The site on the minor capsid protein from Brachybacterium posed a problem of mixed chemistry. Hydrophobic side chains lay among acidic and basic groups on its strands and loops, so a binder had to cover the greasy patches without burying a charge unpaired.

Target sequence: MTPPESHDDLIVRGIAEAMHAAGAGTWRPTGTYQEGETAITVGALPASPARAVALTTYGSEDDPVLADSLVMVQATIRGTTDPRTVNATAAALFDLLHGRTGFTLAGVPVILARRVSWARLGRDEGGRWRRSENYYLNTHHPSAHRTF

Starting minibinder, 73 residues: DEEREKLEKEFAKKYAPAKRAKLVLVTKIEIAIEDAERHHHHDHHEEEEIKRNLKDFIEALKDLYEALVKLLQ

Predicted complex (target, then binder):
């Protein structure tokens, strides 16, 4: 039996699954990523393969009355030595999320998703280009004291 | 008191959908402006989405207005 997923965990998994379904990367939480894949991971970029996306929540704004939680998600993206590789992965994620309304991520209702910022992180020791992509997701999160 | 608390909750129930509809409407307008600036074109699909979201927002505002009137009495 695995631990229950928090709201943050569901959102991250939902993004990973959506990227996988769209062909923007491979989500393989219980397996080994192959060299030709773009690995989608949680928290940190893996040592390999070269192409990867690490998804992390890094904050929230939680309404104390309404069941509205804005969740802040960072995608740290690594490509290859060709800078177009990292750009393509970032663009695929942008096309998947930016401006999208009224959808679900692993069962979590998302009112709106938007990219609020991005930055170049330069190249790593292996010459692979990296980008940081920041998304705000306005989600519906009912609980005992916030039911609507 | 109990009556005030009940009216505040009823107001919040009408405010929530208005807030969400406004959020969607404003964002769709911002995206349409960004697209127009980048592509110098008029997109009828974006216009229809904005019209639909505006109608949703106006309907939510009417409900919210009614709740506000009750609260202020």
């Amino acid at each position: 039996m695995t631990p229950p997923e928090s709201h943050d965990d569901l959102i991250v998994r939902g993004i990973a699954e959506a990227m996988h379904a769209a062909g923007a990367g491979t989500w393989r939480p219980t397996g080994t990523y192959q060299e030709g894949e773009t690995a989608i991971t949680v928290g940190a970029l893996p040592a390999s393969p070269a192409r990867a996306v690490a998804l992390t929540t890094y904050g929230s704004e939680d309404d104390p009355v309404l069941a509205d939680s804005l969740v802040m998600v960072q995608a740290t993206i690594r490509g290859t030595t060709d800078p177009r590789t990292v750009n393509a992965t970032a663009a695929a994620l942008f096309d998947l999320l930016h401006g999208r309304t009224g959808f679900t991520l692993a069962g979590v209702p998302v009112i709106l998703a938007r990219r609020v910022s991005w930055a170049r992180l330069g190249r790593d020791e292996g010459g692979r280009w990296r980008r940081s992509e920041n998304y705000y997701l306005n989600t519906h999160h009912p609980s005992a004291h916030r039911t609507f | 008191d109990e009556e005030r608390e009940k009216l505040e909750k009823e107001f919040a129930k009408k405010y929530a959908p208005a807030k969400r509809a406004k959020l969607v409407l404003v964002t769709k307008i911002e995206i349409a402006i960004e697209d127009a600036e980048r592509h110098h074109h008029h997109d009828h699909h974006e216009e229809e989405e904005i019209k639909r979201n505006l109608k949703d927002f106006i309907e939510a505002l009417k409900d919210l207005y009614e709740a506000l009137v009750k609260l202020l009495q």

The binder met this surface with its first helix. All structures and changes in binding described here were computed, and none was measured.

## Mutant 1

Lys13 to Trp was paired with Lys19 to Arg. Lys13 had rested on target Phe148, while Lys19 had formed salt bridges with target Asp63 and Asp68 and leaned on Leu66. Predicted engagement of the target waned. No reliable binding geometry emerged, so the cause stayed unclear, and the starting design remained the current lead.

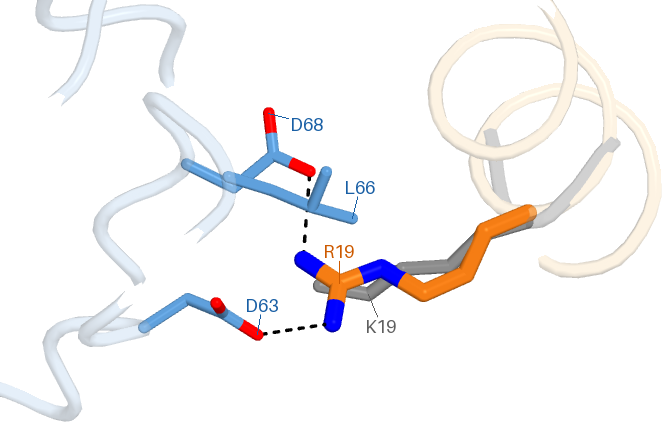
Lys19 to Arg near target Asp63, Leu66 and Asp68, with the old side chain gray, the new one orange and target residues blue. Throughout, dashed lines are the polar contacts of just the one model drawn; the description keeps to bonds found in a majority of the models.

## Mutant 2

Arg20 to Val came with Ile31 to Met. On the target, Arg20 had paired with Asp68, lain against Ile111 and hydrogen-bonded to the Phe148 backbone, while Ile31 had grazed His98 and Gly99. If these replacements were made, the prediction ran, binding would be severely compromised. The complex was poorly defined. Valine can supply neither of arginine's polar contacts, a likely but unisolated cause.

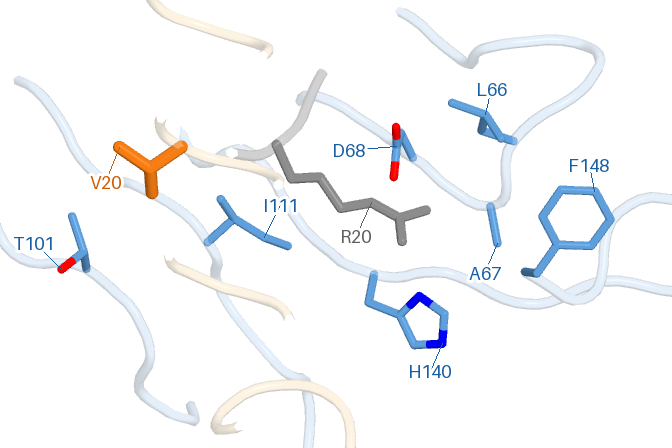
Arg20 to Val beside target Asp68, Ile111 and Phe148.

## Mutant 3

Lys9 to Phe changed a neighbour of target Phe148, and Ile31 to His changed the light contact with target His98 and Gly99. Modelled binding, given this pair, dropped. The binder's placement was uncertain, leaving no evidence that the two phenylalanines would stack and no clear reason for the loss.

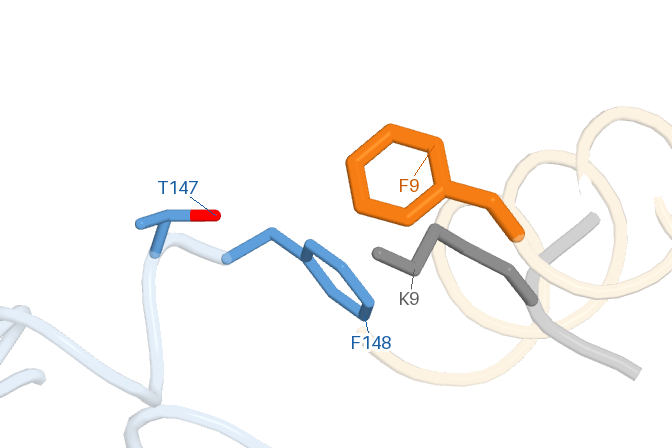
Lys9 to Phe near target Thr147 and Phe148.

## Mutant 4

Lys13 to Glu and Lys19 to Glu reversed two charges, the first beside target Phe148 and the second beside target Asp63, Asp68 and Leu66. With the current lead as the baseline, they greatly lowered predicted affinity. No dependable complex resulted. Repulsion between Glu19 and the target's aspartates seemed the likeliest reason.

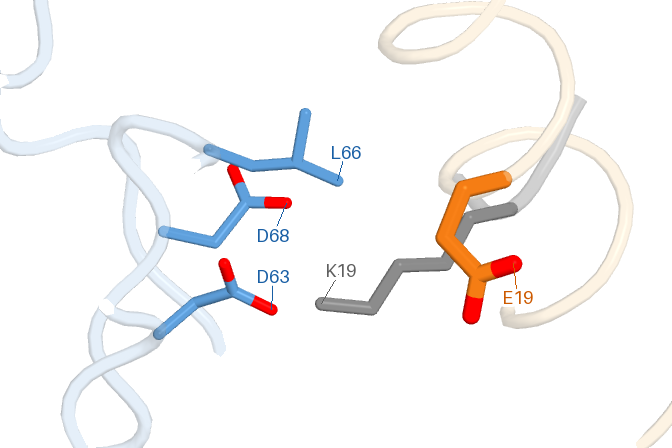
Lys19 to Glu beside target Asp63, Leu66 and Asp68.

## Mutant 5

Lys13 to Met and Thr27 to Ile altered residues lying against target Phe148 and Leu112, respectively. Introducing them sharply lowered computed affinity. Although both put hydrophobic groups near hydrophobic partners, the binder could not be placed reliably, and the loss went unexplained.

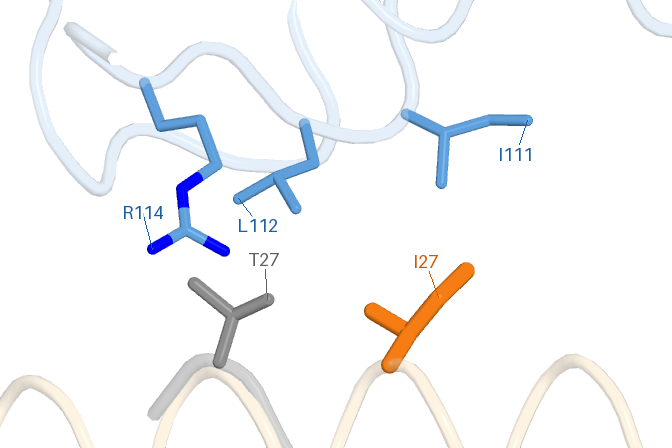
Thr27 to Ile, laid onto the earlier design's pose, near target Ile111, Leu112 and Arg114.

## Mutant 6

Arg20 to Ile was combined with Val24 to Leu. Arg20 had linked target Asp68, Ile111 and the Phe148 backbone, and Val24 had met target Thr101. Modelled engagement waned steeply. The new contacts were uncertain, but isoleucine, like valine, lacks the guanidinium group that had probably anchored this stretch of helix.

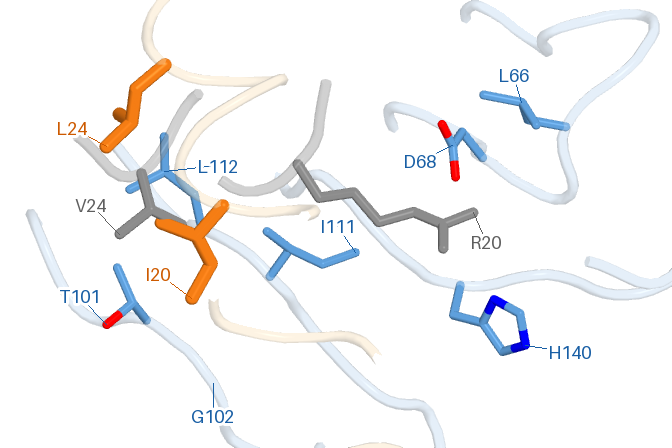
Arg20 to Ile and Val24 to Leu near target Asp68, Thr101 and Ile111.

## Mutant 7

This mutant carried Lys19 to Arg, Val24 to Ile and Glu30 to Leu. On the target, Lys19 had touched Asp63, Asp68 and Leu66, Val24 had met Thr101, and Glu30 had paired with Arg114. Were all three made, binding would be expected to suffer badly. No trustworthy arrangement appeared. Leucine cannot form a salt bridge, though the two conservative replacements may also have fitted poorly.

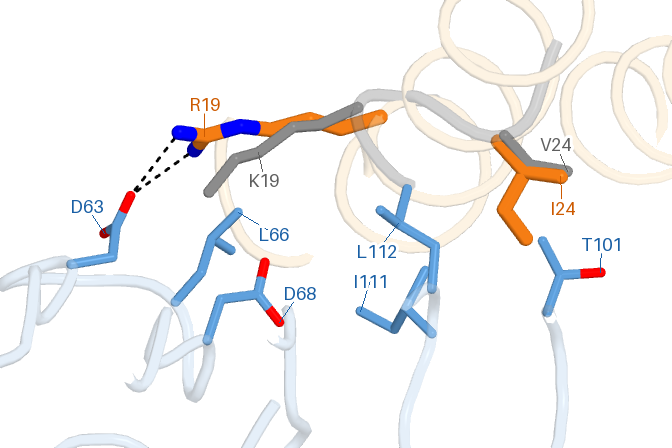
Lys19 to Arg and Val24 to Ile near target Asp63, Asp68 and Thr101.

## Mutant 8

Lys9 to Glu and Lys13 to Arg replaced two lysines lying against target Phe148. Predicted binding, given both, rose, and this mutant became the current lead. Arg13 kept the contact, Glu9 only brushed Phe148, and binder Lys28 gained packing against target Thr101. Glutamate and arginine one turn apart may have steadied the helix by pairing, but neither could be credited alone.

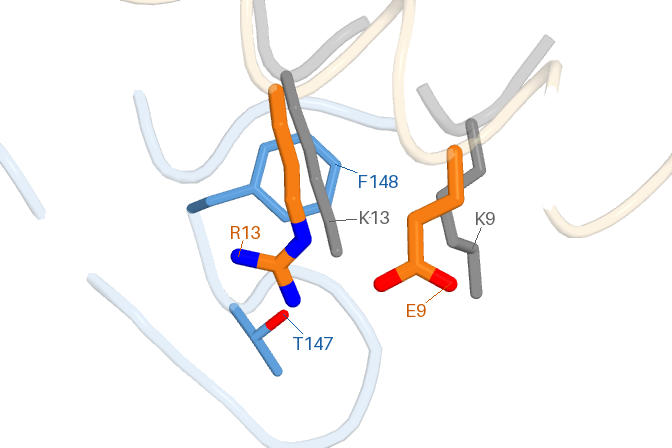
Lys13 to Arg and Lys9 to Glu beside target Thr147 and Phe148.

## Mutant 9

Glu9 to Phe, Arg13 to Ile and Glu30 to Asp came together. Glu9 had touched target Phe148 lightly and Arg13 more fully, while Glu30 had only skimmed target Arg114 in this lead. Against that baseline, the replacements greatly lowered modelled affinity. Phe9 settled against Phe148, but Ile13 scarcely reached it, Asp30 held no steady contact, and binder Lys28 left target Thr101. The shorter side chains at 13 and 30 probably lacked reach.

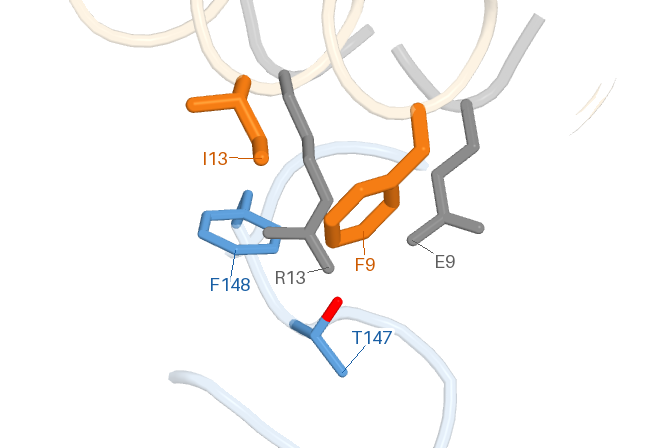
Arg13 to Ile and Glu9 to Phe beside target Thr147 and Phe148.

## Mutant 10

Ala12 to Met changed a residue touching target Phe148, and Val69 to Ile changed a second-helix residue with no steady target contact. Introducing them raised predicted affinity, and both were carried forward. Met12 lay against Phe148, while Ile69 stayed off the interface. Binder Lys19, Thr27 and Ile31 gained packing on target Leu66, Arg114 and His98, respectively, though Lys28 lost its contact with target Thr101. Flexible methionine may have filled the space beside the ring better, but an indirect effect of Ile69 remained possible.

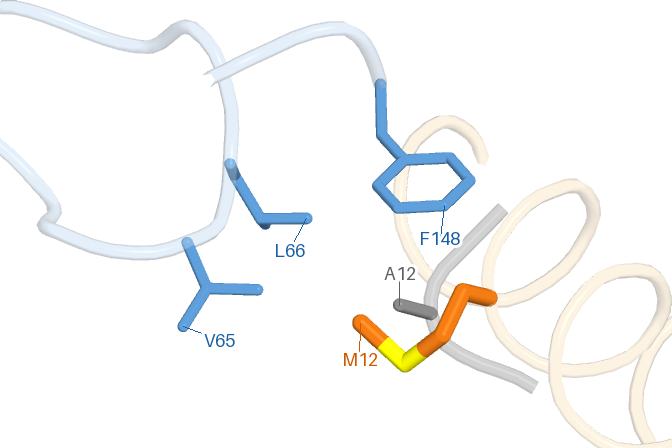
Ala12 to Met near target Val65, Leu66 and Phe148.

## Mutant 11

Arg20 to Gln, Val24 to Phe and Thr27 to Trp altered the middle of the interface. Their target partners had been Asp68, Ile111 and Phe148 for Arg20, Thr101 for Val24, and Leu112 and Arg114 for Thr27. Computed engagement fell steeply, with no credible docking. Glutamine gave up the positive charge, and the two aromatic groups may have crowded the surface.

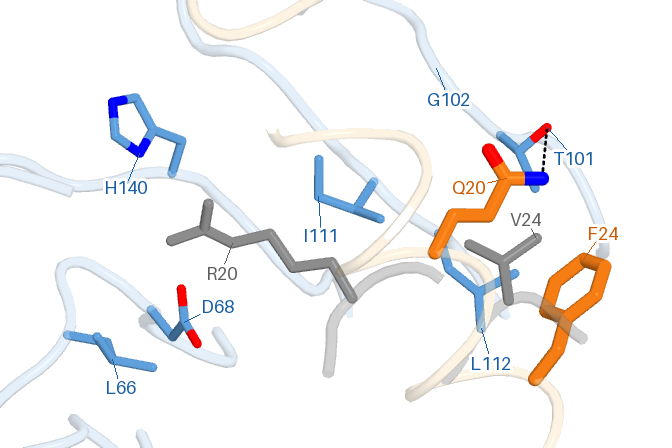
Arg20 to Gln and Val24 to Phe near target Asp68, Thr101 and Ile111.

## Mutant 12

Glu9 to Arg and Arg13 to Glu swapped charges resting on target Phe148, and Glu30 to Pro replaced a salt-bridge partner of target Arg114. If these were made, binding would be heavily compromised, according to the prediction. The complex was unresolved. Proline was a natural suspect, since it both removes the charge and interrupts helical hydrogen bonding.

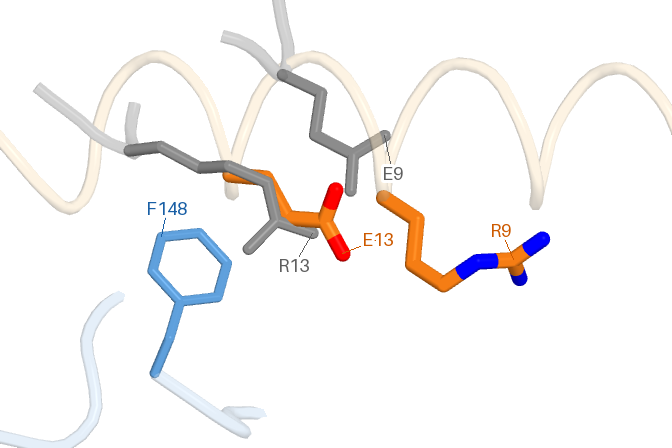
Arg13 to Glu and Glu9 to Arg beside target Phe148.

## Mutant 13

Met12 to Tyr, Tyr15 to Gln and Ala16 to Tyr were made together. Met12 had touched target Phe148, Tyr15 target Leu66, and Ala16 both. Predicted binding, given the three, dropped sharply, and no firm placement was found. Tyrosine may have been too large for alanine's niche, while glutamine offered Leu66 less nonpolar surface.

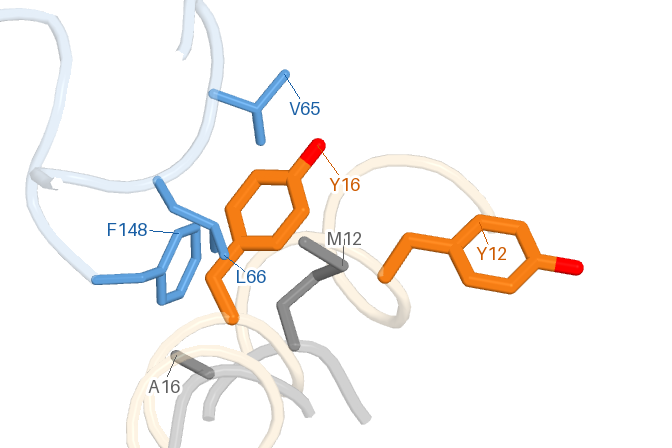
Ala16 to Tyr and Met12 to Tyr, laid onto the earlier design's pose, near target Val65, Leu66 and Phe148.

## Mutant 14

Arg13 to Ile, Tyr15 to Lys and Lys28 to Thr replaced the respective partners of target Phe148, Leu66 and the Gly99 backbone. Relative to the current lead, they greatly lowered computed affinity. The new contacts could not be trusted. Threonine was perhaps too short for the hydrogen bond, and losing the aromatic cover on Leu66 may have added to the cost.

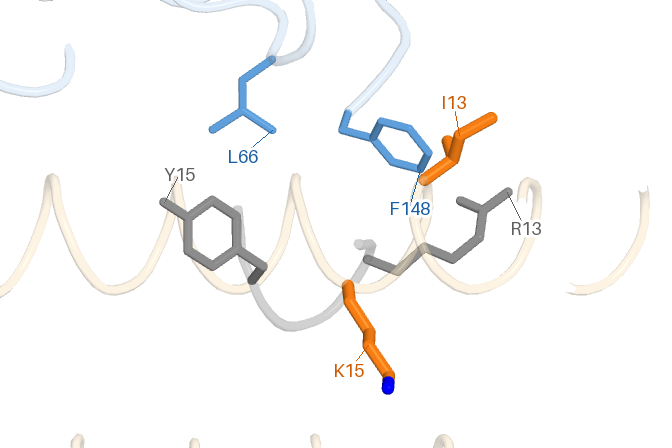
Arg13 to Ile and Tyr15 to Lys, laid onto the earlier design's pose, near target Leu66 and Phe148.

## Mutant 15

Arg4 to Lys accompanied Arg13 to Glu. Arg4 had made no steady target contact, and Arg13 had lain on target Phe148. Introducing the pair kept predicted affinity about level, and the current lead stood. Lys4 stayed clear of the target and Glu13 still met Phe148, suggesting that this contact relied on the side chain's methylene groups more than its charge.

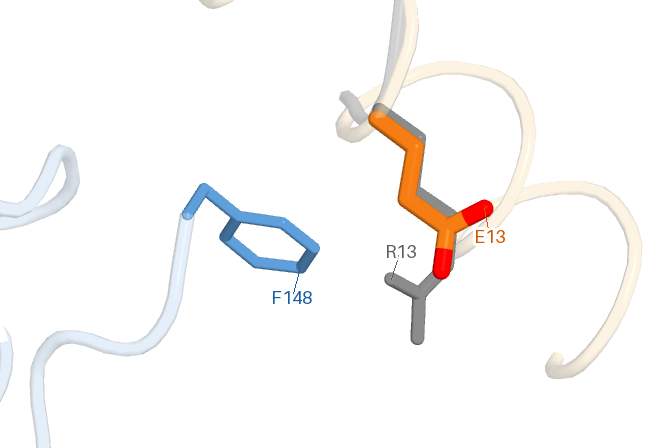
Arg13 to Glu beside target Phe148.

## Mutant 16

Arg13 to Glu was combined with Pro17 to Lys and, in the binder's second helix, Tyr65 to Lys. Only Arg13 had held a steady target contact, with Phe148. Predicted engagement intensified, and all three passed into the current lead. Glu13 retained that contact, binder Ala16 lost its own with Phe148, and neither lysine engaged the target steadily. The contacts did not explain the gain. Removing proline may have regularised the first helix, though Lys65 could also have contributed.

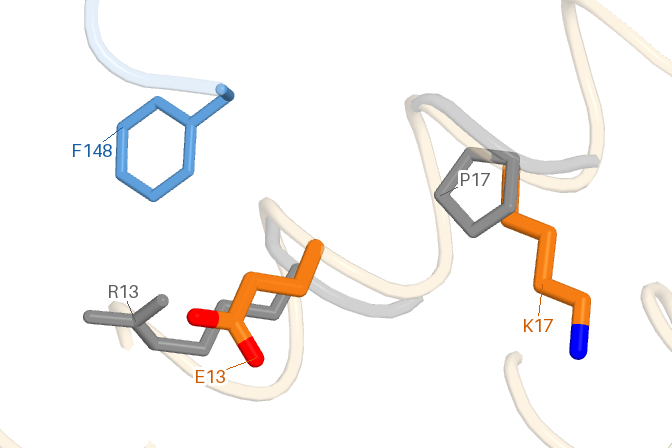
Arg13 to Glu and Pro17 to Lys near target Phe148.

## Mutant 17

Ala16 to Ile changed a neighbour of target Leu66, and Arg20 to Tyr changed the link to target Asp68, Ile111 and Phe148. Were both made, binding would be expected to weaken drastically. No convincing complex formed. Tyrosine could not replace the salt bridge, and extra bulk at 16 may again have interfered.

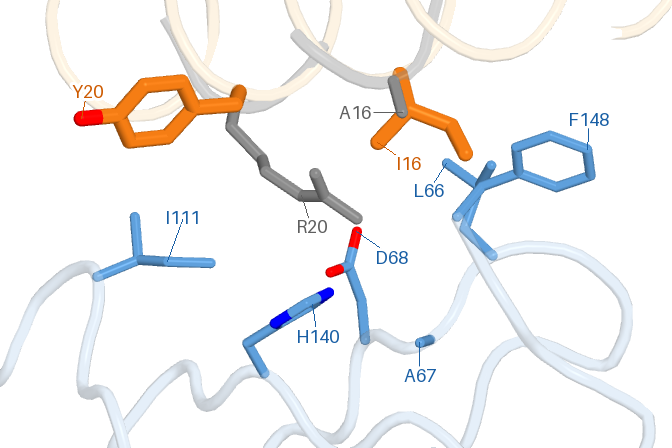
Arg20 to Tyr and Ala16 to Ile, laid onto the earlier design's pose, near target Leu66, Asp68, Ile111 and Phe148.

## Mutant 18

Leu23 to Ile came with Lys28 to Met. Leu23 had nestled against target Leu112 and Asn138, and Lys28 had hydrogen-bonded to the backbone of target Gly99. Modelled binding, given both, dropped steeply. Ile23 barely reached its partners, and Met28 touched Gly99 without the hydrogen bond, although binder Lys19 regained a salt bridge with target Asp68. Branching closer to the backbone at 23 and losing the donor at 28 probably outweighed that gain.

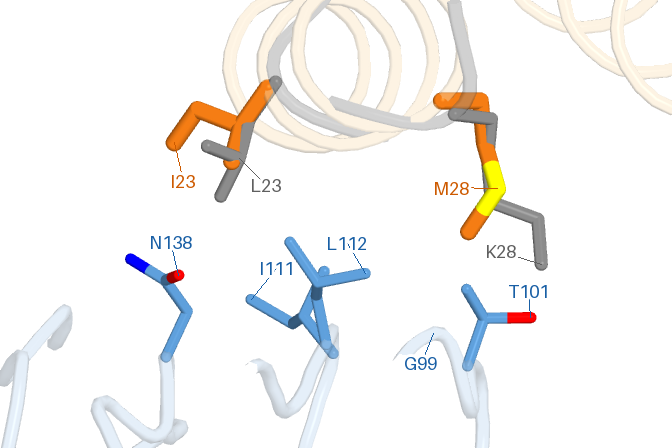
Leu23 to Ile and Lys28 to Met near target Gly99, Leu112 and Asn138.

## What the predictions favored

Mutant 16 was the best design overall, with predicted binding far better than at the start. Relative to the starting sequence, it carried Lys9 to Glu, Ala12 to Met, Lys13 to Glu, Pro17 to Lys, Tyr65 to Lys and Val69 to Ile.

Final sequence: DEEREKLEEEFMEKYAKAKRAKLVLVTKIEIAIEDAERHHHHDHHEEEEIKRNLKDFIEALKDLKEALIKLLQ

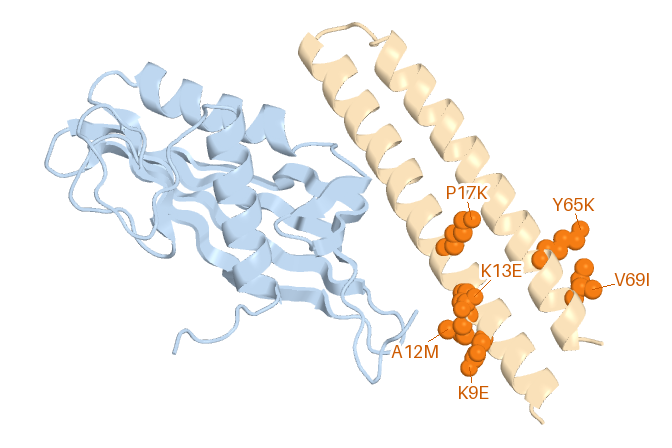
The final complex, with the target pale blue, the binder pale orange and side chains differing from the start as orange spheres.

The predictions favored a helix that answered the target's polar groups: Lys19 for target Asp63, Arg20 for target Asp68 and the Phe148 backbone, Lys28 for the backbone of target Gly99, and Glu30 and Glu34 for target Arg114. Packing filled the spaces between, with aromatic Tyr15 and small Ala16 on target Leu66, Leu23 and Thr27 on target Leu112, compact Val24 on target Thr101, and Ile31 on target His98. Around target Phe148, flexible side chains without beta branching suited binder positions 12 and 13, and 13 accepted either charge.

Because replacements always came in groups, the cautions remained inferences. The predictions argued against losing Arg20, altering Lys19 or Glu30, adding bulk at 16, 24 or 27, placing isoleucine at 13 or 23, giving up the ring at 15 or the long donor at 28, and having proline within the binding helix.